# Substitutions in a nanobody against a UstS-like glutathione S-transferase domain

The target was the glutathione S-transferase UstS-like C-terminal domain-containing protein of *Tetrapyrgos nigripes*, of which the chain used may be a single domain. Structures and outcomes alike were computed, not measured: every effect on binding came from the interface scoring of a structure prediction model.

Target sequence: MPSNTRALQLAFEEAVPANIGPMFQFILIKLCDVVNPASKEYFRRTRISLFGKSVEDLVPKGKSAKVEWKKLEDGFGKIAGWMKEDKFIMGDTASFADFVIGGFLIMSKIAWGEDSQEWKDIAGWQDGRWSKLVKNLEPYYSK

The binder was a nanobody, a single antibody domain that usually holds its target through three loops, CDR1 to CDR3. Residues are numbered sequentially along each chain.

Starting binder sequence: EVQLVESGGGLVQAGGSLRLSCVASGITLRGAILAWYRQPPGNERDWVATIWFSYALYADSVKGRFTVSRDNAKNTLYLQMNSLEPEDTATYYCWDMFGNIWGQGTLVTVSS

Co-folded model of the target and the binder:
């Protein structure tokens, strides 16, 4: 029960961001493009890096990009390993920790786009674990 | 109604410190992805730091000098700025990514 697992849930709230938060290196620049839609066309024509100049320096390049992407896959892999065959982090019942990961995954899908290589990679990691989690959480988002 | 309100800006001499606060109302900051941005005079807004729970990421120009943190009980985001340089002079904004909500900004002026 979620109330009986508060300490474990709080521990996961620290461990999850530590393992998958490094994704921000790759995605933050895309988030800057997405969150300013009213002026997006004008900014892209005249100031393509308006909110992302310091973020552009952050984005891994070349061999470093492959290494950092693999580390991210391994970070997701650690979380998947803790969950084993469980549907949710705490077993059969979704808890706050599941919505933390789910929200992060949905944000990633929106920012990169469902057809992007980045989302396709994540959706396929650990035997499709993460796409399954998003599906399993869908009834909690929809009415 | 959702609002972010920054405070704590002011005039400080180079080498000094300031702590900025961003108080949220109408939303909870727990689980939110939050950021600080700054806009130097006559320049474009640029990223400073991002925080998600305990995970924090910083622009190279502020690493080691700035620390972002949050207090969920007070629904407040903080930016501790140490070893301030004149180049840190800017209006500082907090931002909630999911809500796409910006604060009004707080001016920091670092004099040499």
């Amino acid at each position: 029960m979620p109330s009986n697992t508060r300490a474990l849930q709080l521990a996961f709230e620290e461990a999850v961001p530590a393992n998958i938060g490094p994704m921000f290196q790759f995605i933050l620049i895309k988030l800057c493009d997405v969150v300013n839609p009213a002026s997006k066309e004008y900014f892209r024509r005249t100031r393509i890096s308006l909110f992302g100049k310091s973020v552009e320096d952050l984005v891994p390049k070349g061999k470093s990009a492959k290494v950092e992407w693999k580390k991210l896959e391994d970070g997701f892999g650690k979380i998947a390993g803790w969950m084993k065959e469980d549907k949710f982090i705490m077993g059969d019942t979704a808890s706050f920790a599941d919505f933390v990961i789910g929200g992060f995954l949905i944000m990633s899908k929106i920012a990169w786009g469902e057809d992007s290589q980045e989302w396709k990679d994540i959706a396929g990691w650990q035997d499709g674990r993460w796409s399954k989690l998003v599906k399993n959480l869908e009834p909690y988002y929809s009415k | 109604e959702v609002q972010l309100v920054e405070s704590g800006g002011g005039l400080v001499q180079a080498g000094g410190s300031l702590r900025l606060s961003c108080v949220a109302s109408g939303i909870t900051l727990r689980g939110a992805i939050l950021a600080w941005y700054r806009q130097p005079p006559g320049n474009e807004r640029d990223w400073v730091a991002t925080i998600w729970f305990s995970y924090a990421l910083y622009a190279d120009s502020v690493k080691g000098r700035f620390t972002v943190s949050r207090d969920n009980a007070k629904n407040t985001l903080y930016l501790q700025m140490n070893s301030l340089e004149p180049e840190d002079t800017a209006t500082y904004y907090c931002w909630d990514m999911f809500g796409n909500i910006w604060g009004q900004g707080t001016l920091v002026t670092v004099s040499s």

In the starting model the binder lay against a largely helical surface. Its CDR2 supplied most of the contacts: W52 packed among the target's P17, I20, G21, F24, V100 and F104, F53 against E13, P17, F96 and V100, and Y55 against P17, G21, P22 and F24. S54 hydrogen-bonded to the target's E14. In CDR1, R30 formed a salt bridge with E13, and I33 met F24 and M107. In CDR3, W95 and N100 lay at V35, while M97 and F98 reached M107. The framework residue W47 packed on L28, S54, V55 and L58.

1. The first variant carried R to G at position 30, in CDR1. This substitution, applied to the starting binder, was predicted to yield a much looser binder of the target, and it was not kept. R30 had paired its positive charge with the target's E13 and had also lain against F96. Glycine has no side chain with which to do either, and the model settled on no reliable placement for the variant. Loss of the charge pair probably contributed.

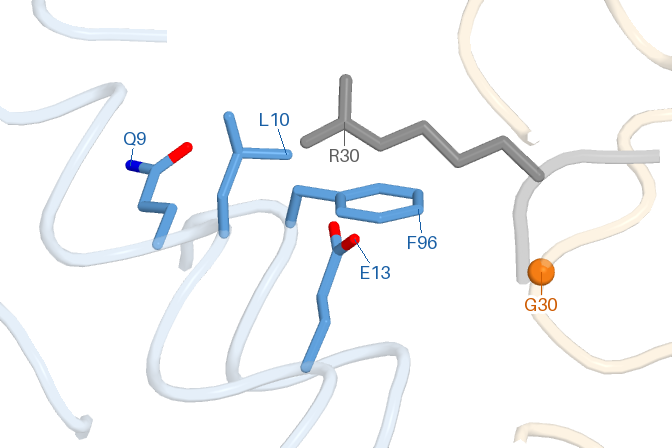
Close-up of R to G at position 30, with the old side chain in gray, the new one in orange and target residues Q9, L10, E13 and F96 in blue. Only one of the repeated predictions is pictured each time, with dashes for its possible hydrogen bonds; the text counts only contacts that most of the models share.

2. The next variant carried G to N at position 31, also in CDR1. In the presence of this substitution, predicted binding to the target appeared greatly diminished, and the starting design remained the best design so far. G31 had made only slight contact with the target's F96. Asparagine brought a larger, polar side chain to a spot where there had been none, which may have suited the apolar neighbor poorly. No dependable pose was available to test that idea.

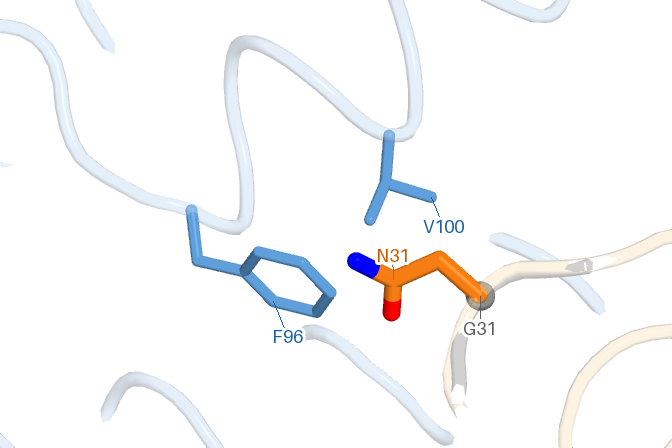
Close-up of G to N at position 31, laid onto the earlier design's pose, with target residues F96 and V100.

3. Two substitutions were made together: F to Y at position 53, in CDR2, and W to I at position 95, in CDR3. According to the prediction, the pair made the binder better at holding the target, and both were carried forward. Y53 kept its packing on the target's E13, P17 and V100, gained E14 and gave up F96. W95 had packed on V35, whereas I95 held no lasting contact. The tyrosine's polar hydroxyl may have suited the acidic neighbors, but the two effects were not separated.

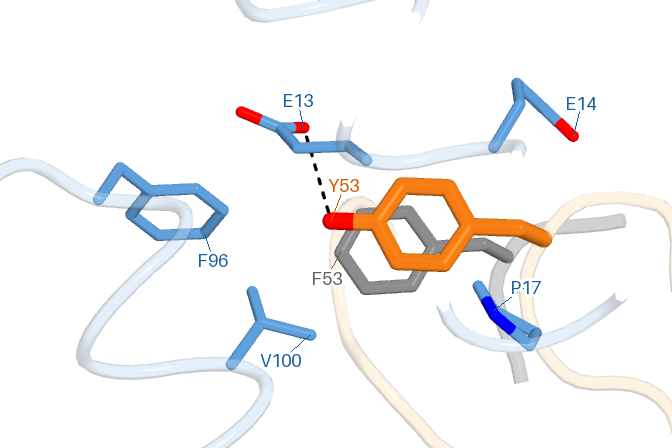
Close-up of F to Y at position 53, with target residues E13, E14, P17, F96 and V100.

4. This variant combined R to T at position 30 with F to P at position 98, in CDR3. Compared with the best design so far, it was computed to be far worse, and neither substitution was kept. R30 had held its salt bridge to the target's E13 and its packing on F96, and F98 had packed on M107. Threonine carries no charge to offer E13, a likely part of the loss, but proline arrived at the same time and its share is unknown. The variant's placement was too uncertain to show which contacts survived.

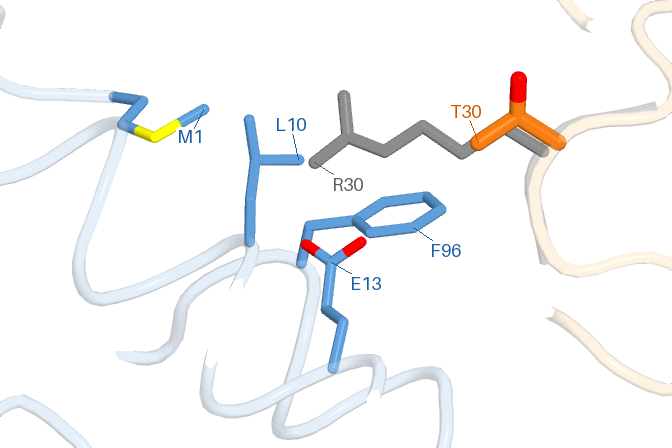
Close-up of R to T at position 30, laid onto the earlier design's pose, with target residues M1, L10, E13 and F96.

5. Two CDR1 substitutions came together: R to H at position 30 and I to A at position 33. Applied to this binder, they were predicted to yield a much looser binder of the target, so the best design so far stood. R30 had paired with the target's E13 and packed on F96, while I33 had packed on F24 and F104. Histidine is mostly uncharged at neutral pH, and alanine is much smaller than isoleucine, so both changes plausibly weakened contacts. The model gave no trustworthy pose, and the blame cannot be divided.

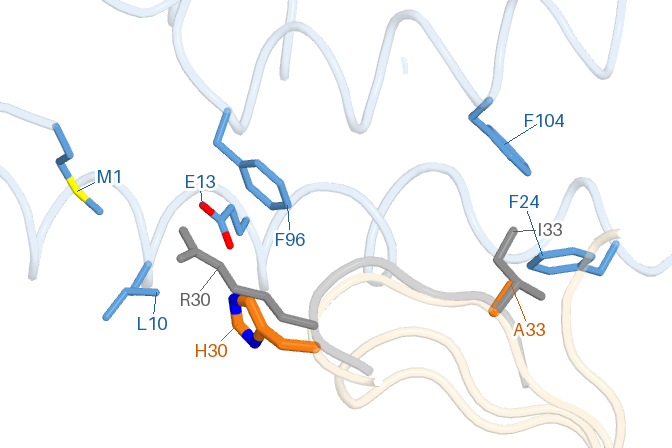
Close-up of R to H at position 30 and I to A at position 33, laid onto the earlier design's pose, with target residues M1, L10, E13, F24, F96 and F104.

6. Two CDR2 substitutions were paired: S to E at position 54 and L to F at position 57. In the presence of both, predicted binding to the target appeared greatly diminished, and neither was carried forward. S54 had hydrogen-bonded to the target's E14 through both its backbone and its side chain, and L57 had packed on F24 and L58. Glutamate would set a negative charge beside the acidic E14, so repulsion is a reasonable suspicion. The bulkier phenylalanine may also have mattered, and no firm pose emerged to decide.

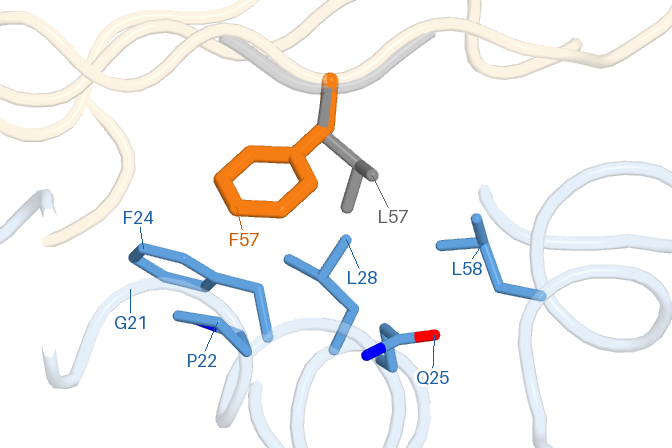
Close-up of L to F at position 57, laid onto the earlier design's pose, with target residues G21, P22, F24, Q25, L28 and L58.

7. A single substitution followed in CDR2, Y to L at position 55. According to the prediction, it made the binder much worse at holding the target, and Y55 was retained. The tyrosine had packed on the target's P17, G21, P22 and F24. Leucine is also greasy, but it lacks the flat aromatic ring, which may be what this patch of proline, glycine and phenylalanine favors. The variant had no well-defined pose from which to read its contacts.

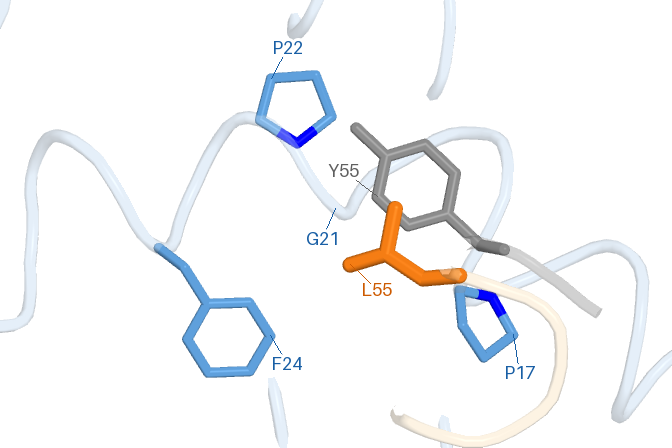
Close-up of Y to L at position 55, with target residues P17, G21, P22 and F24.

8. The next variant carried F to L at position 98, in CDR3. Compared with the best design so far, it was computed to be better, and L98 was carried forward. Both the old phenylalanine and the new leucine packed on the target's M107. The contacts therefore do not explain the gain; they show only that a smaller, non-aromatic side chain could keep this greasy contact.

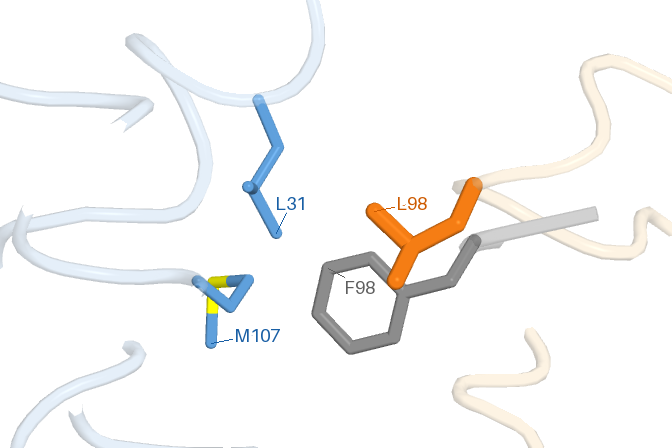
Close-up of F to L at position 98, with target residues L31 and M107.

9. A small change was made in CDR2, T to S at position 50. Applied to this binder, it was predicted to yield a much looser binder of the target, and T50 stayed in place. The threonine had only grazed the target's L28. Serine keeps the hydroxyl and loses one methyl group, a modest change beside so large a predicted effect. The contacts offer no explanation, as the model could not place the variant with any certainty.

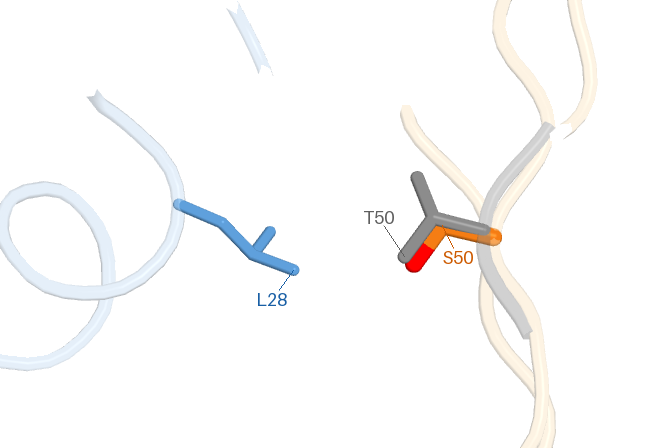
Close-up of T to S at position 50, laid onto the earlier design's pose, with target residue L28.

10. Y to L at position 55 was made again, this time in the binder carrying L98. In the presence of this substitution, predicted binding to the target appeared greatly diminished, and the best design so far was unchanged. Y55 had been making the same contacts as before, with the target's P17, G21, P22 and F24, and once more the leucine variant lacked a credible pose. The change at position 98 had not made leucine tolerable here, consistent with a need for an aromatic ring.

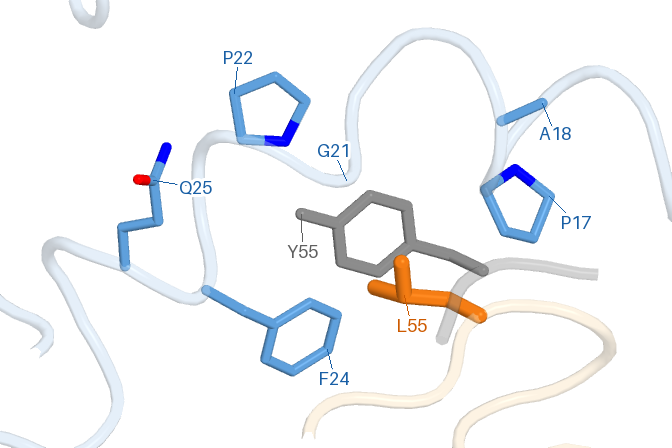
Close-up of Y to L at position 55, in the binder carrying L98, with target residues P17, A18, G21, P22, F24 and Q25.

11. The same position then received a different residue, Y to F at position 55. According to the prediction, this made the binder better at holding the target, and F55 was carried forward. Phenylalanine kept the ring and all four contacts, with the target's P17, G21, P22 and F24, and elsewhere L98 gained packing on V34. The substitution removed only a hydroxyl, so a plausible reason is that this mostly apolar patch gave that polar group little in return.

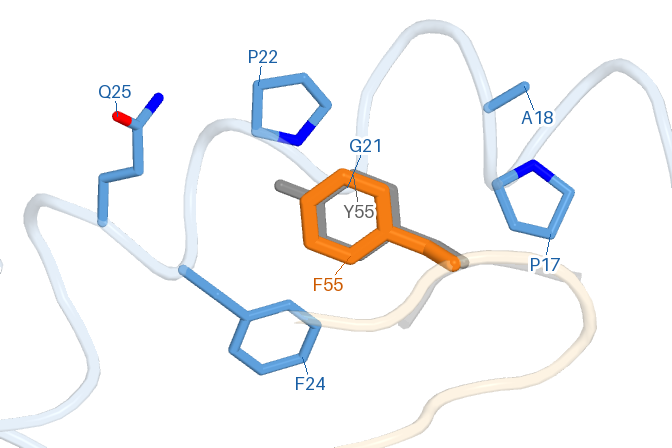
Close-up of Y to F at position 55, with target residues P17, A18, G21, P22, F24 and Q25.

12. This variant joined R to Y at position 30 with Y to W at position 53. Compared with the best design so far, it was computed to be far worse, and both substitutions were dropped. R30 had held its salt bridge to the target's E13, and Y53 had packed on E13, P17, F96 and V100. Tyrosine at position 30 cannot replace the positive charge, which probably hurt. Whether the larger tryptophan also did harm cannot be told, since the two came together and no convincing pose was obtained.

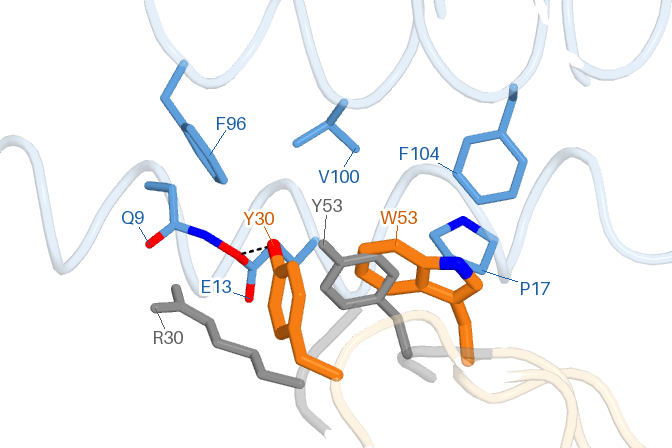
Close-up of Y to W at position 53 and R to Y at position 30, with target residues Q9, E13, P17, F96, V100 and F104.

13. Two CDR2 substitutions were combined: T to D at position 50 and F to I at position 55. Applied to this binder, they were predicted to yield a much looser binder of the target, and neither was kept. The binder shifted to a different pose. There D50 formed a salt bridge with the target's R47, whereas T50 had only brushed L28. I55 lost the packing F55 had on P17, G21, P22 and F24, and merely touched L50. The new charge pair evidently did not make up for what the shift cost, though the two substitutions cannot be judged apart.

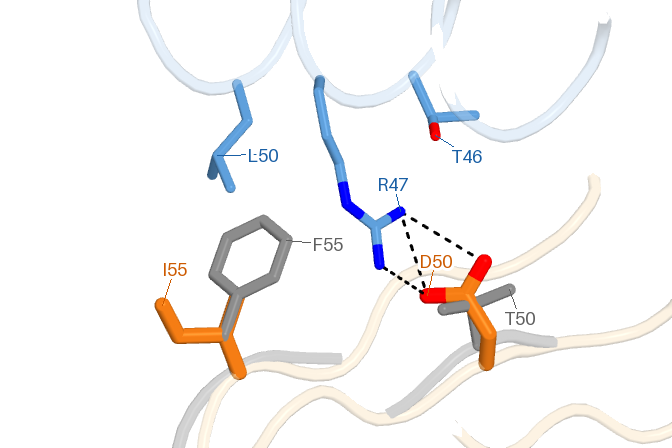
Close-up of F to I at position 55 and T to D at position 50, with the old binder laid onto the new pose and target residues T46, R47 and L50.

14. The next variant carried M to I at position 97, in CDR3. In the presence of this substitution, predicted binding to the target appeared essentially unaffected, and M97 was kept in the best design so far. M97 had packed on the target's L28, L31 and F51, and its backbone had hydrogen-bonded to R47. I97 only skimmed L28, L31 and V35, and L98 lost V34, while D46 gained a hydrogen bond to the backbone of K53. That gain may have offset some of the losses.

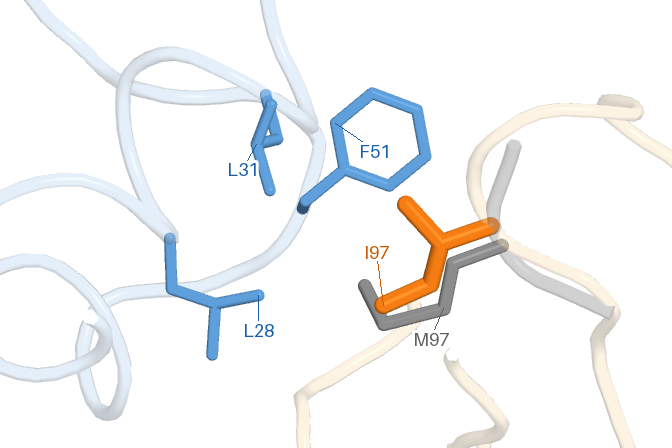
Close-up of M to I at position 97, with target residues L28, L31 and F51.

15. Two neighboring substitutions were made in CDR2, S to L at position 54 and F to Y at position 55. According to the prediction, they made the binder much worse at holding the target, and the best design so far stood. The side chain of S54 had hydrogen-bonded to the backbone of the target's E13 and E14. L54 still packed on E14 but, being apolar, could form no such bonds, a likely part of the loss. Y55 kept all the contacts of F55, while L98 lost V34. The two effects were not isolated.

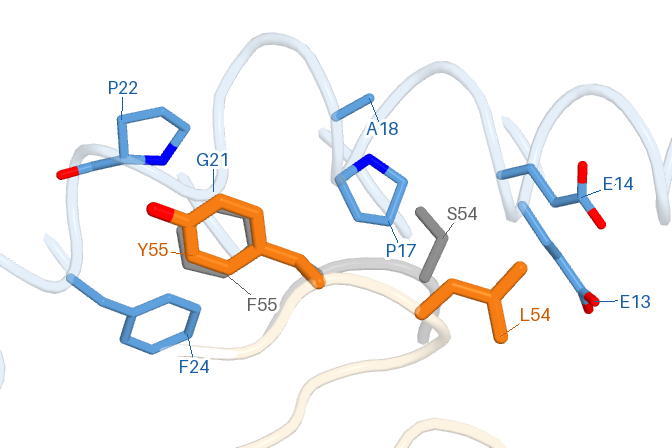
Close-up of F to Y at position 55 and S to L at position 54, with target residues E13, E14, P17, A18, G21, P22 and F24.

16. The last variant carried F to H at position 55. Compared with the best design so far, it was computed to be far worse, and F55 was retained. Histidine kept the packing on the target's P17, G21, P22 and F24, and its side chain added a hydrogen bond to the backbone of G21. R30 and I33 gained packing too. Against this, S54 lost its contacts with E14, and L57 lost Q25. Histidine's polarity may suit this greasy patch poorly, but the contacts account for the size of the drop only in part.

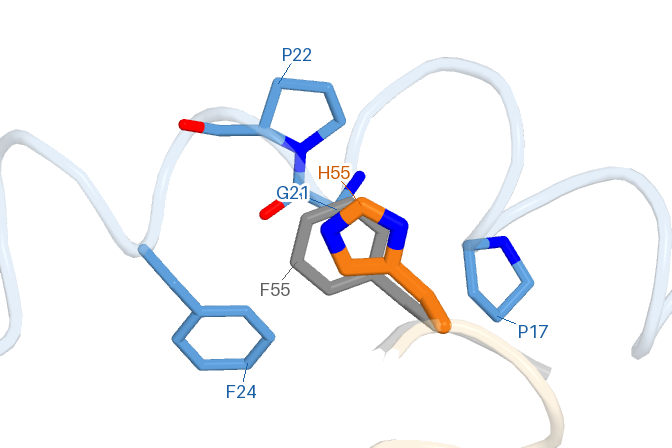
Close-up of F to H at position 55, with target residues P17, G21, P22 and F24.

The overall best was thus the design reached with Y to F at position 55. It differed from the start by F to Y at position 53, F to L at position 98, W to I at position 95 and that last change, and it was predicted to bind far better than the starting design.

Final binder sequence: EVQLVESGGGLVQAGGSLRLSCVASGITLRGAILAWYRQPPGNERDWVATIWYSFALYADSVKGRFTVSRDNAKNTLYLQMNSLEPEDTATYYCIDMLGNIWGQGTLVTVSS

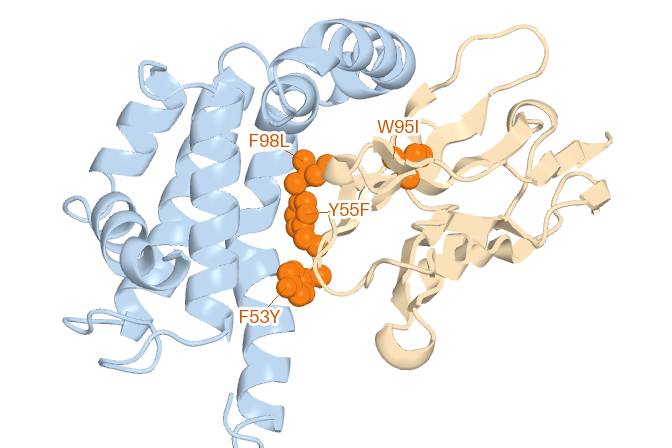
The whole final complex, with the target in pale blue, the binder in pale orange and the side chains that differ from the start as orange spheres.

Taken together, the predictions favor a binder that meets this target mainly through CDR2. Position 55 was the most thoroughly tested. It wants an aromatic, apolar side chain against P17, G21, P22 and F24: phenylalanine was favored over tyrosine, while leucine and histidine were each strongly disfavored. Isoleucine also appeared in a much poorer variant, but alongside another change. Beside it, W52 kept broad packing on the target's helices and was never varied, so its importance is inferred from contacts alone.

Near the acidic pair E13 and E14, the predictions favor arginine at position 30. Glycine alone was strongly disfavored there, and threonine, histidine and tyrosine each appeared in much poorer variants that carried a second change. A small hydrogen-bonding serine seems to suit position 54; glutamate and leucine both fared badly, though never alone. Tyrosine at position 53 came in with a favorable pair, so its own merit remains probable, not shown.

Positions 31 and 50 were sensitive despite making little contact, and keeping their glycine and threonine is the safer course. CDR3 looked more forgiving: leucine was favored over phenylalanine at position 98, and methionine and isoleucine were equivalent at position 97. What to avoid, on these predictions, is losing the positive charge facing E13, adding negative charge beside E14, and placing polar or non-aromatic side chains in the patch around P17 and F24.